The target is a bacterial putative GTP cyclohydrolase 1 type 2.

Target sequence: MYKLVFFVPESHKELVKEAIFNAGAGQFDGYEFCSWETLGTGQFRPLSGSQPFIGESGKIEQVNEYRVETICTNDTIKAAVSALKLAHPYEEPAYQYWLVNQEDF

Starting nanobody, numbered sequentially rather than by an antibody scheme: EVQLVESGGGLVQPGGSLTLSCAASGFTVSTYNMAWYRQAPGKKRELVAGILYTGVTFYMDSVKGRFTISRDNAKNSVYLQMNSLRAEDTAVYYCARRNGTLPKISGDAFSWGQGTLVTVSS

The two are predicted to dock like this:
């Protein structure tokens, strides 16, 4: 089982969630569309040659965004990441996934 | 070499229907994630609907239940069926292909068509 985490502005949060849930993310033990989210401040500095959705090359930017987390199986992680990239407003969405251990229910 | 050609736009009354077509060449549509975007005057381009290479679809909230994205692999084409059209759906509609994942390849995250105009007015 994978934990999938990504960062998204409020304007696209629900669109990206729908895309990944339709791709099979967020299914767990009789529930679907399972996620958790928190509002926070993202920070980055675009380098020369980048094509940022927000900000200018060489300048530190801060944006309000959500950290969203959900779960995926081995069978759904590739489709969920693909859906995330299609729906996300950034060229290179910030996302990570890793294997997690949990007890059987 | 990659080309996306939209067609099917036009003038339609509120409540009417249109089908947009996107004929693709230079690649196979079923191996890429495809999308429809739209841009109204004075607004930013926004995603309307997407179809993954797996066939999974998703939609922006304002078009759910009214619009359907689909593809025909034999014709190498993507479609947007638009029903119950509203004045706020007036925009230029663009077909898009999500390109590869590496941003250091020169170029955009998407390949775009030239667009087709949809006008919804009485």

All structures and effects on binding described here are computed predictions, not measurements.

The first mutation is T57->R in the binder's CDR2, where the threonine hydrogen bonds through its backbone to target N22. Were the binder to take it on, the predicted result would be a large loss of binding. The variant cannot be placed reliably on the target. Arginine could in principle make the same backbone bond, so that contact alone does not explain the loss.

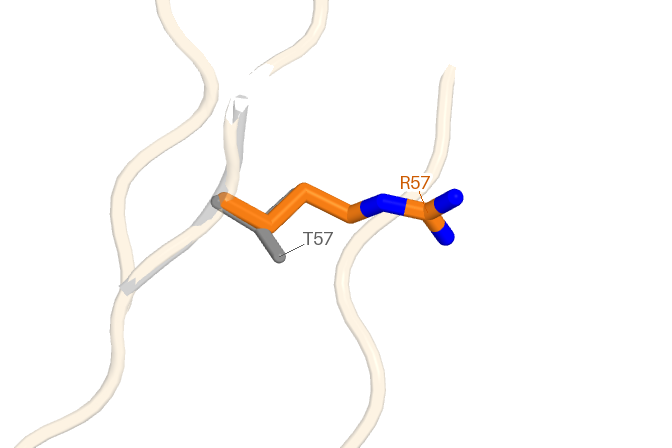
T57->R on the earlier pose, with the old side chain gray and the new one orange; target residues, blue in other close-ups, are too distant to draw. Throughout, dashed lines are the polar contacts of just the one model drawn; the text follows the consensus of the predictions, so the two can differ.

Y53->F removes the hydroxyl from a CDR2 tyrosine that grazes target K78, A79 and S82. Built from the starting design, this variant is predicted to be much the weaker binder. Its position on the target is uncertain. The hydroxyl may help in this particular setting, although such light contacts offer little evidence.

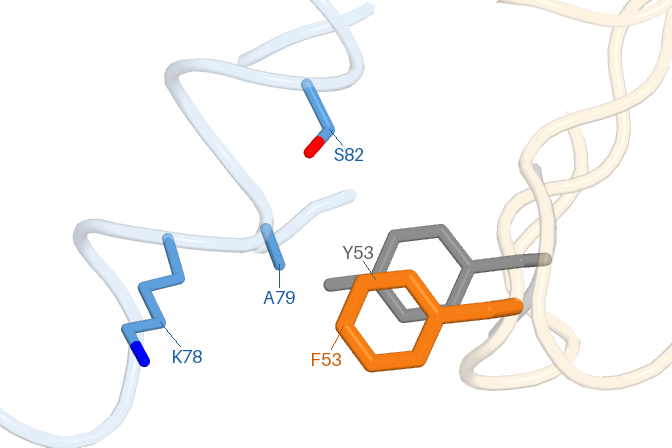
Y53->F beside target K78, A79 and S82.

In CDR3, P103->Y replaces a proline that just reaches target E92. Modeling suggests that the binder loses affinity, so the starting design remains the incumbent. No dependable binding mode emerges, and I can only guess that a bulky ring sits awkwardly in this loop.

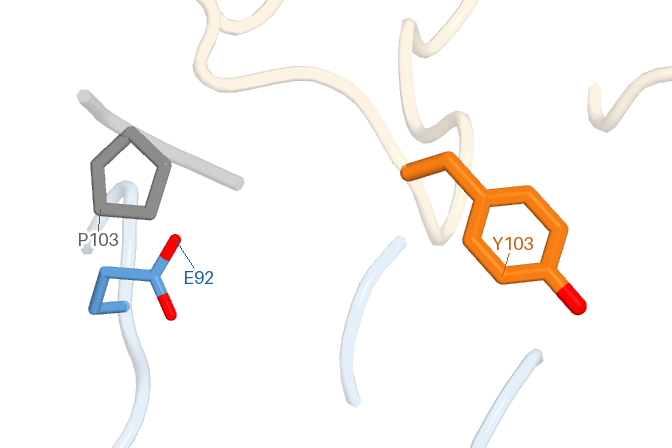
P103->Y on the earlier pose, near target E92.

The next change is F58->I/P103->K. In CDR2, F58 lies against target L15, A19, L86 and A87, while P103 has only its glancing contact with target E92. The predicted hold is tighter, and this design becomes the incumbent.

I58 sits against target A19, A83 and L86, and K103 finds no lasting partner. Binder L52 now meets target S82, and binder Y53 settles onto K78 and A79. In exchange, binder N33 loses target L86 and its bond to the S82 backbone, and binder L47 leaves target L15. The smaller, branched isoleucine may let CDR2 sit closer to the helices, but the two mutations' contributions cannot be separated.

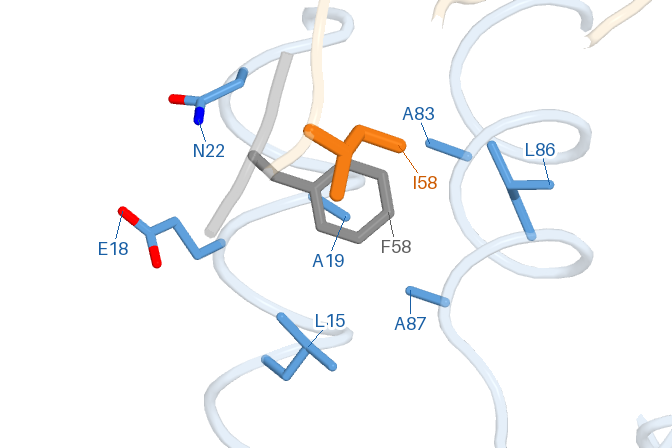
F58->I among target L15, A19, A83, L86 and A87.

N33->A/Y53->F/G100->W alters all three CDRs. In the incumbent, N33 hydrogen bonds to target S82, Y53 rests on target K78 and A79 and bonds to the A79 backbone, and G100 has no persistent contact. Were the binder to adopt all three, the expected result would be improved binding, and they are carried forward.

A33 touches target L86, F53 keeps K78 and A79, and W100 also lies against K78. Binder L47 gains target A87 and binder L52 gains A79, while binder I58 lets go of L86. Nonpolar packing plausibly repays the lost hydrogen bonds, though no single mutation can claim the gain. Y53->F, costly alone in the starting design, is accommodated in this company.

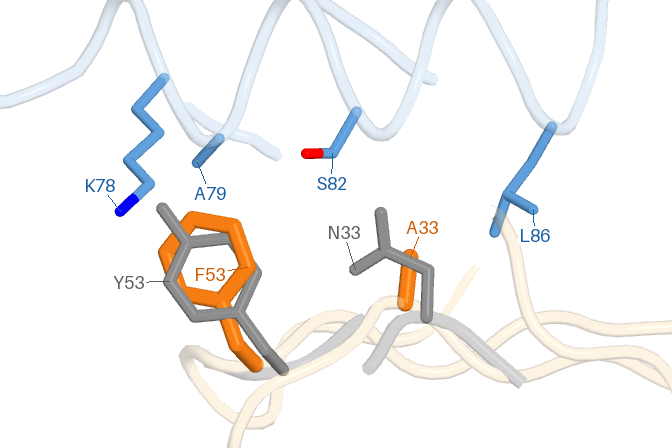
Y53->F and N33->A with target K78, A79, S82 and L86.

L102->G strips the side chain from a CDR3 leucine that skims target K85 and E92. Built from the incumbent, the variant is the stronger binder in the prediction and takes its place. G102 makes no stable contact itself, but binder R98 gains a salt bridge to target E92. Less bulk or a freer backbone probably lets the loop bring those charges together.

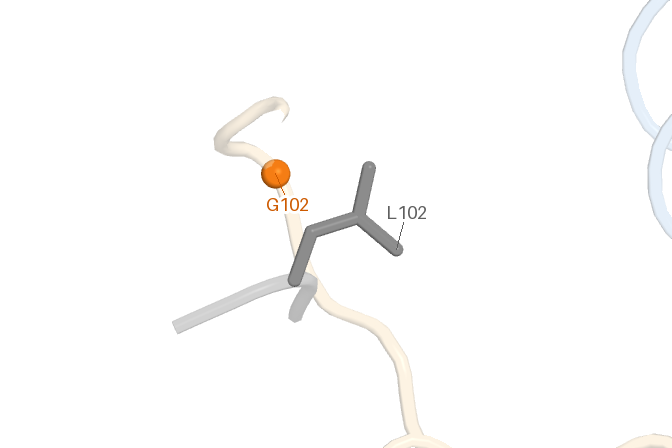
L102->G, with the earlier binder laid onto the new pose and no target residue close enough to draw.

R98->K keeps the positive charge at this CDR3 position. The arginine lies against target K85 despite their like charges, hydrogen bonds to the E91 backbone and pairs with E92. Modeling suggests a severe loss of affinity. The lysine variant has no trustworthy pose. Charge alone seems insufficient, perhaps because the longer arginine, with its forked guanidinium, can engage a backbone carbonyl and a carboxylate at once.

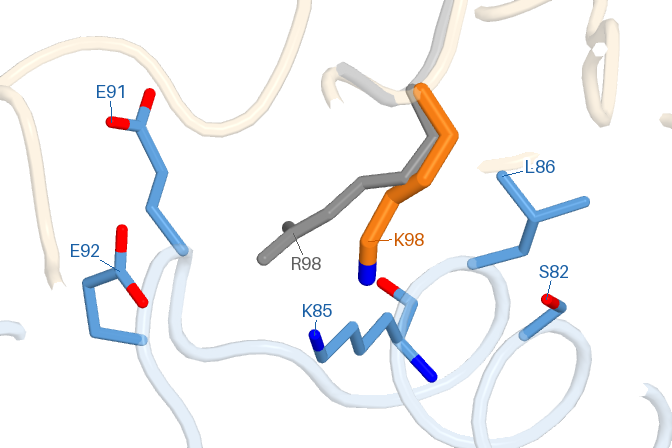
R98->K on the earlier pose, with target K85, E91 and E92 among its neighbors.

Farther along CDR3, the change is S106->Y, at a serine with no regular target partner. The computed hold is about the same, and the incumbent stays. The tyrosine finds no partner either, which suggests that this position lies outside the working interface.

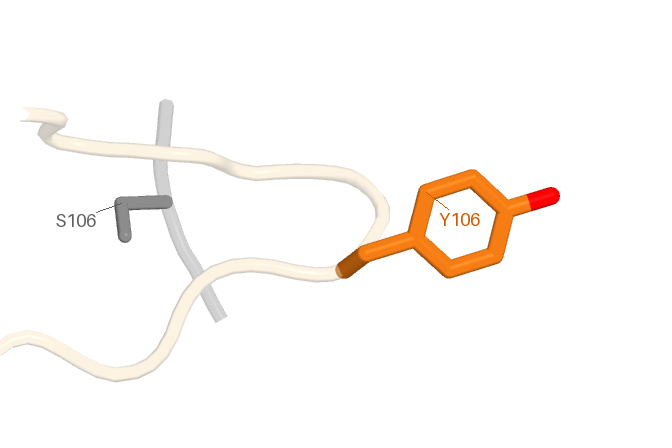
S106->Y, with the earlier binder laid onto the new pose and no target residue within drawing range.

F53->L/I58->M/A109->N changes three packing residues: F53 rests on target K78 and A79, I58 on A19 and A83, and A109, in CDR3, on E91. Were the binder to take on this set, predicted binding would fall sharply. The complex is too uncertain to read contacts from. Leucine and methionine remain hydrophobic, so the trouble could be their shapes, the larger polar residue at 109, or both.

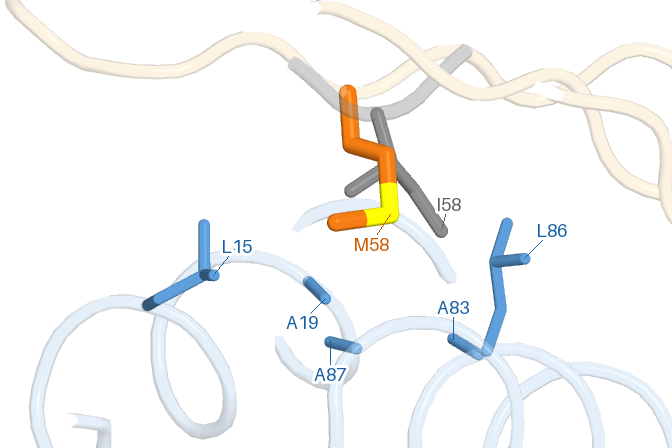
I58->M with target L15, A19, A83, L86 and A87.

L52->T replaces the CDR2 leucine that covers target A79, S82 and A83. Made from the incumbent, this variant is expected to be a far weaker binder. It finds no well-defined seat on the target. Those small helical residues leave a shallow surface that leucine can fill, and threonine is probably too short and polar to do the same.

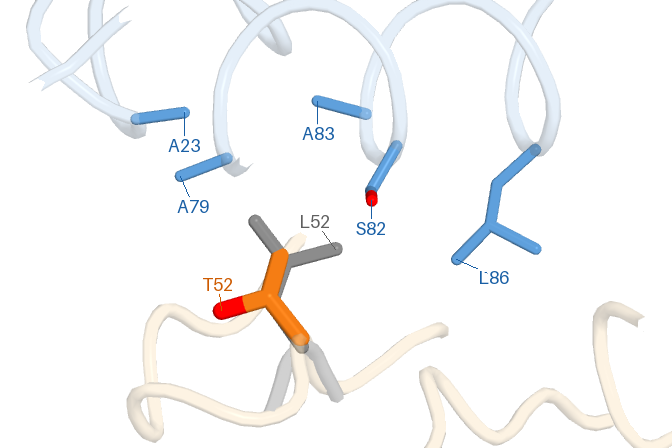
L52->T on the earlier pose, facing target A23, A79, S82, A83 and L86.

F110->H exchanges a CDR3 ring that lies against target L86 and E91. Modeling suggests that affinity drops steeply. H110 only brushes E91, and binder R98 loses both its salt bridge to target E92 and its proximity to K85. I infer that phenylalanine covers the target leucine and helps position R98, jobs that the smaller, more polar imidazole does poorly.

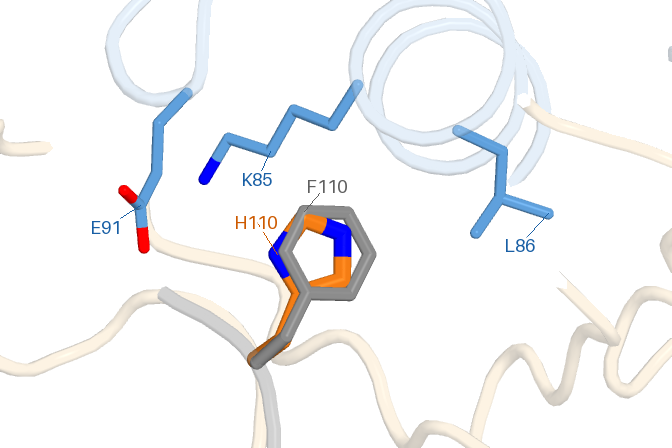
F110->H beside target K85, L86 and E91.

Also in CDR3, the change is K104->P/A109->S, where K104 lightly touches target E92 and A109 sits against E91. The predicted hold is much looser. Yet P104 still grazes E92, and S109 keeps the E91 packing while adding hydrogen bonds to the E91 backbone and to E92. These contacts do not explain the result. Proline may strain the loop, the lysine's charge may be missed near the glutamates, or burying a hydroxyl may cost more than its bonds return.

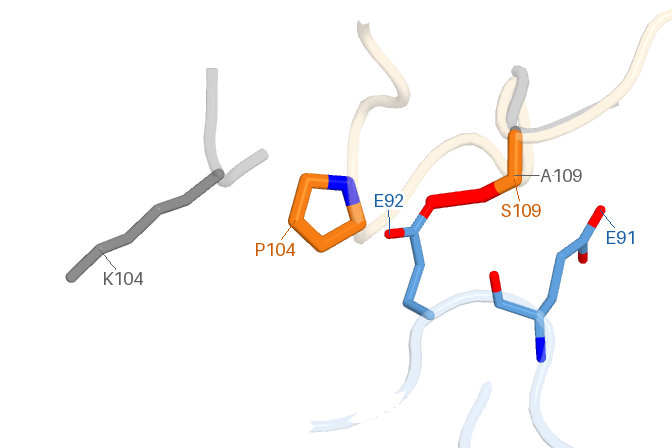
A109->S and K104->P with target E91 and E92.

A33->N/F53->Y/I58->W restores two starting residues and enlarges a third position. In the incumbent, A33 meets target L86, F53 meets K78 and A79, and I58 meets A19 and A83. Were the binder to accept these mutations, the computed result would be a large loss of binding. No convincing pose is found. N33 and Y53 were compatible with I58 earlier, so I suspect tryptophan crowds the helices, although the reversions may contribute.

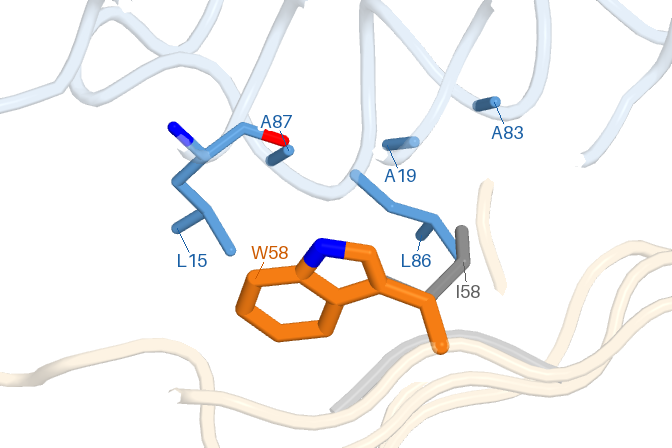
I58->W on the earlier pose, among target L15, A19, A83, L86 and A87.

Y59->W/A109->R enlarges a CDR2 tyrosine that skims target L15, along with the alanine against target E91. Built on the incumbent, the variant is predicted to bind far more weakly. Its placement is unresolved. Arginine looks attractive beside two glutamates, but there may be no room where a methyl group already touches the target, and the tryptophan could equally be responsible.

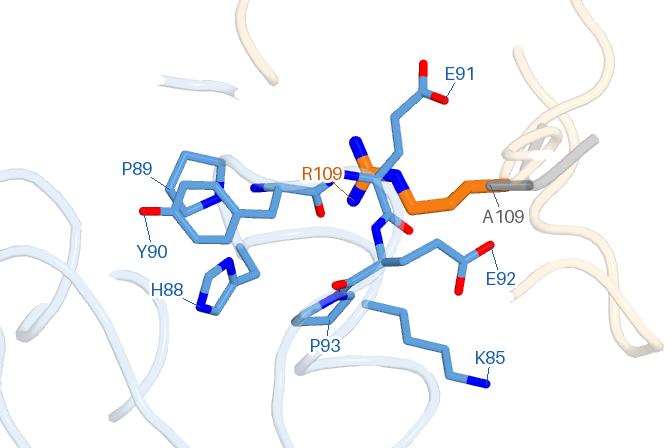
A109->R on the earlier pose, near target K85 and the stretch from H88 to P93.

F53->L/I58->N replaces the ring on target K78 and A79 and the isoleucine on target A19 and A83. Modeling suggests that the binder loses much of its affinity. There is no reliable complex to inspect. An amide is probably a poor match for two alanine methyl groups, and leucine may lack the broad face useful at 53, but neither mutation is tested alone.

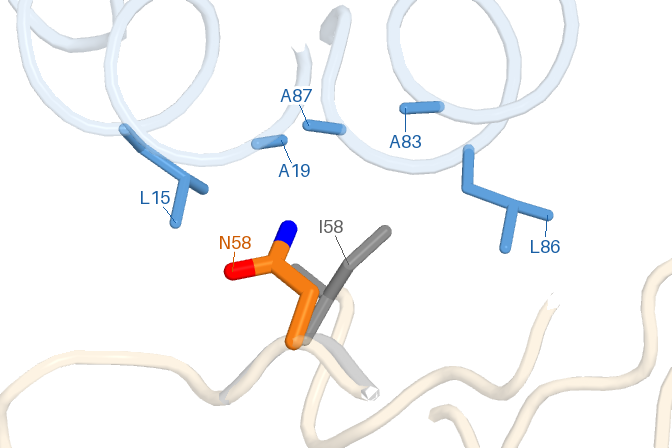
I58->N on the earlier pose, with target L15, A19, A83, L86 and A87.

Now the change is L52->W/T57->H/F110->H. L52 covers target A79, S82 and A83, T57 just reaches N22, and F110 lies on L86 and E91. The expected hold is far looser. The binder has no clear docking position. F110->H was very costly alone and could account for this, so we learn little about the other two mutations.

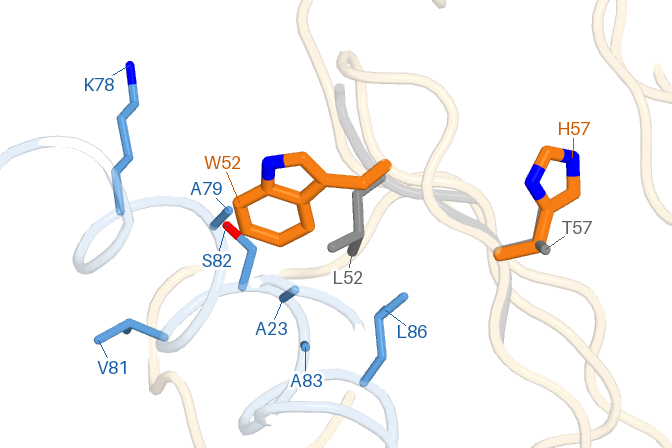
L52->W and T57->H on the earlier pose, with target residues including A23, A79, S82 and A83.

L52->Y puts an aromatic ring in place of that same leucine over target A79, S82 and A83. Were the binder to take it on, the predicted result would be a large loss of binding. Again the pose is indeterminate. With both threonine and tyrosine disfavored as single mutations, the site appears to need a nonpolar side chain of about leucine's size.

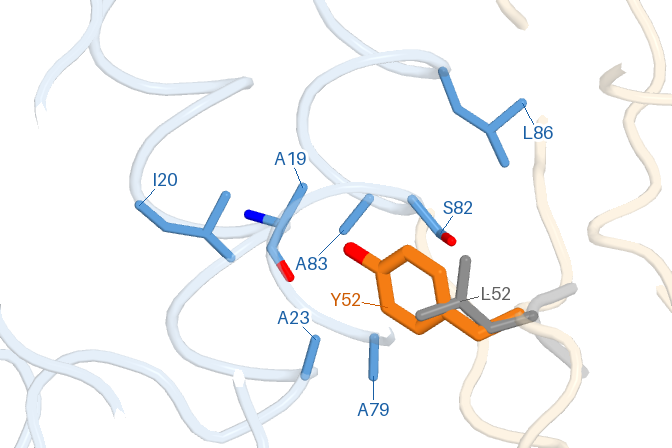
L52->Y on the earlier pose, surrounded by target A19, I20, A23, A79, S82, A83 and L86.

The best design overall carries N33->A/Y53->F/F58->I/G100->W/L102->G/P103->K. It is predicted to bind far better than the start, with moderate confidence in the modeled interface.

Final sequence: EVQLVESGGGLVQPGGSLTLSCAASGFTVSTYAMAWYRQAPGKKRELVAGILFTGVTIYMDSVKGRFTISRDNAKNSVYLQMNSLRAEDTAVYYCARRNWTGKKISGDAFSWGQGTLVTVSS

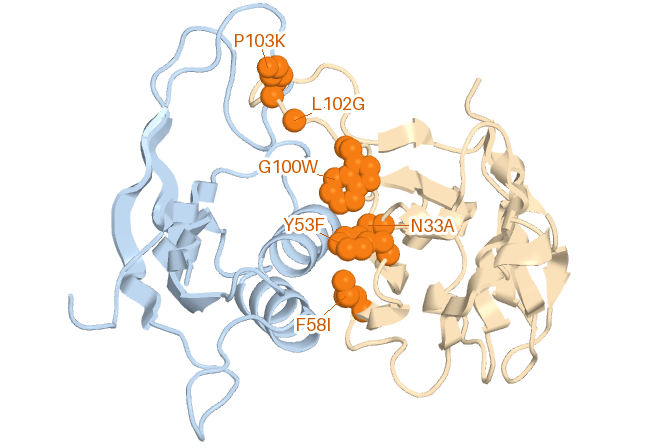
The whole final complex, with the target pale blue, the binder pale orange and side chains that differ from the start as orange spheres.

The predictions favor a binder that lays closely fitting nonpolar side chains across the target's alanine-rich helical surface. That means leucine at binder 52 over target A79, S82 and A83, isoleucine at 58 over A19 and A83, and phenylalanine at 110 against L86 and E91. Alanine at binder 33 and aromatic rings at 53 and 100, both beside target K78, are favored as a group. At the target's acidic E91 and E92, the preference is for arginine at binder 98, apparently helped by glycine at 102, with alanine retained at 109.

Other modeled contacts surround these but are never tested by mutation. Binder A35 touches target L86, binder Y37 bonds to that leucine's backbone, and binder K64 pairs with target E18. Binder L47, V56 and K44 meet target A87, N22 and the target's own F53, respectively.

The predictions argue against threonine or tyrosine at binder 52, arginine at 57, lysine at 98 and histidine at 110. They also discourage bulky or polar replacements at 58 and 109 and leucine at 53, though that evidence comes only from combined mutations. On this surface, they favor preserving a snug fit and the arginine's salt bridge over simply adding bulk or hydrogen bonds.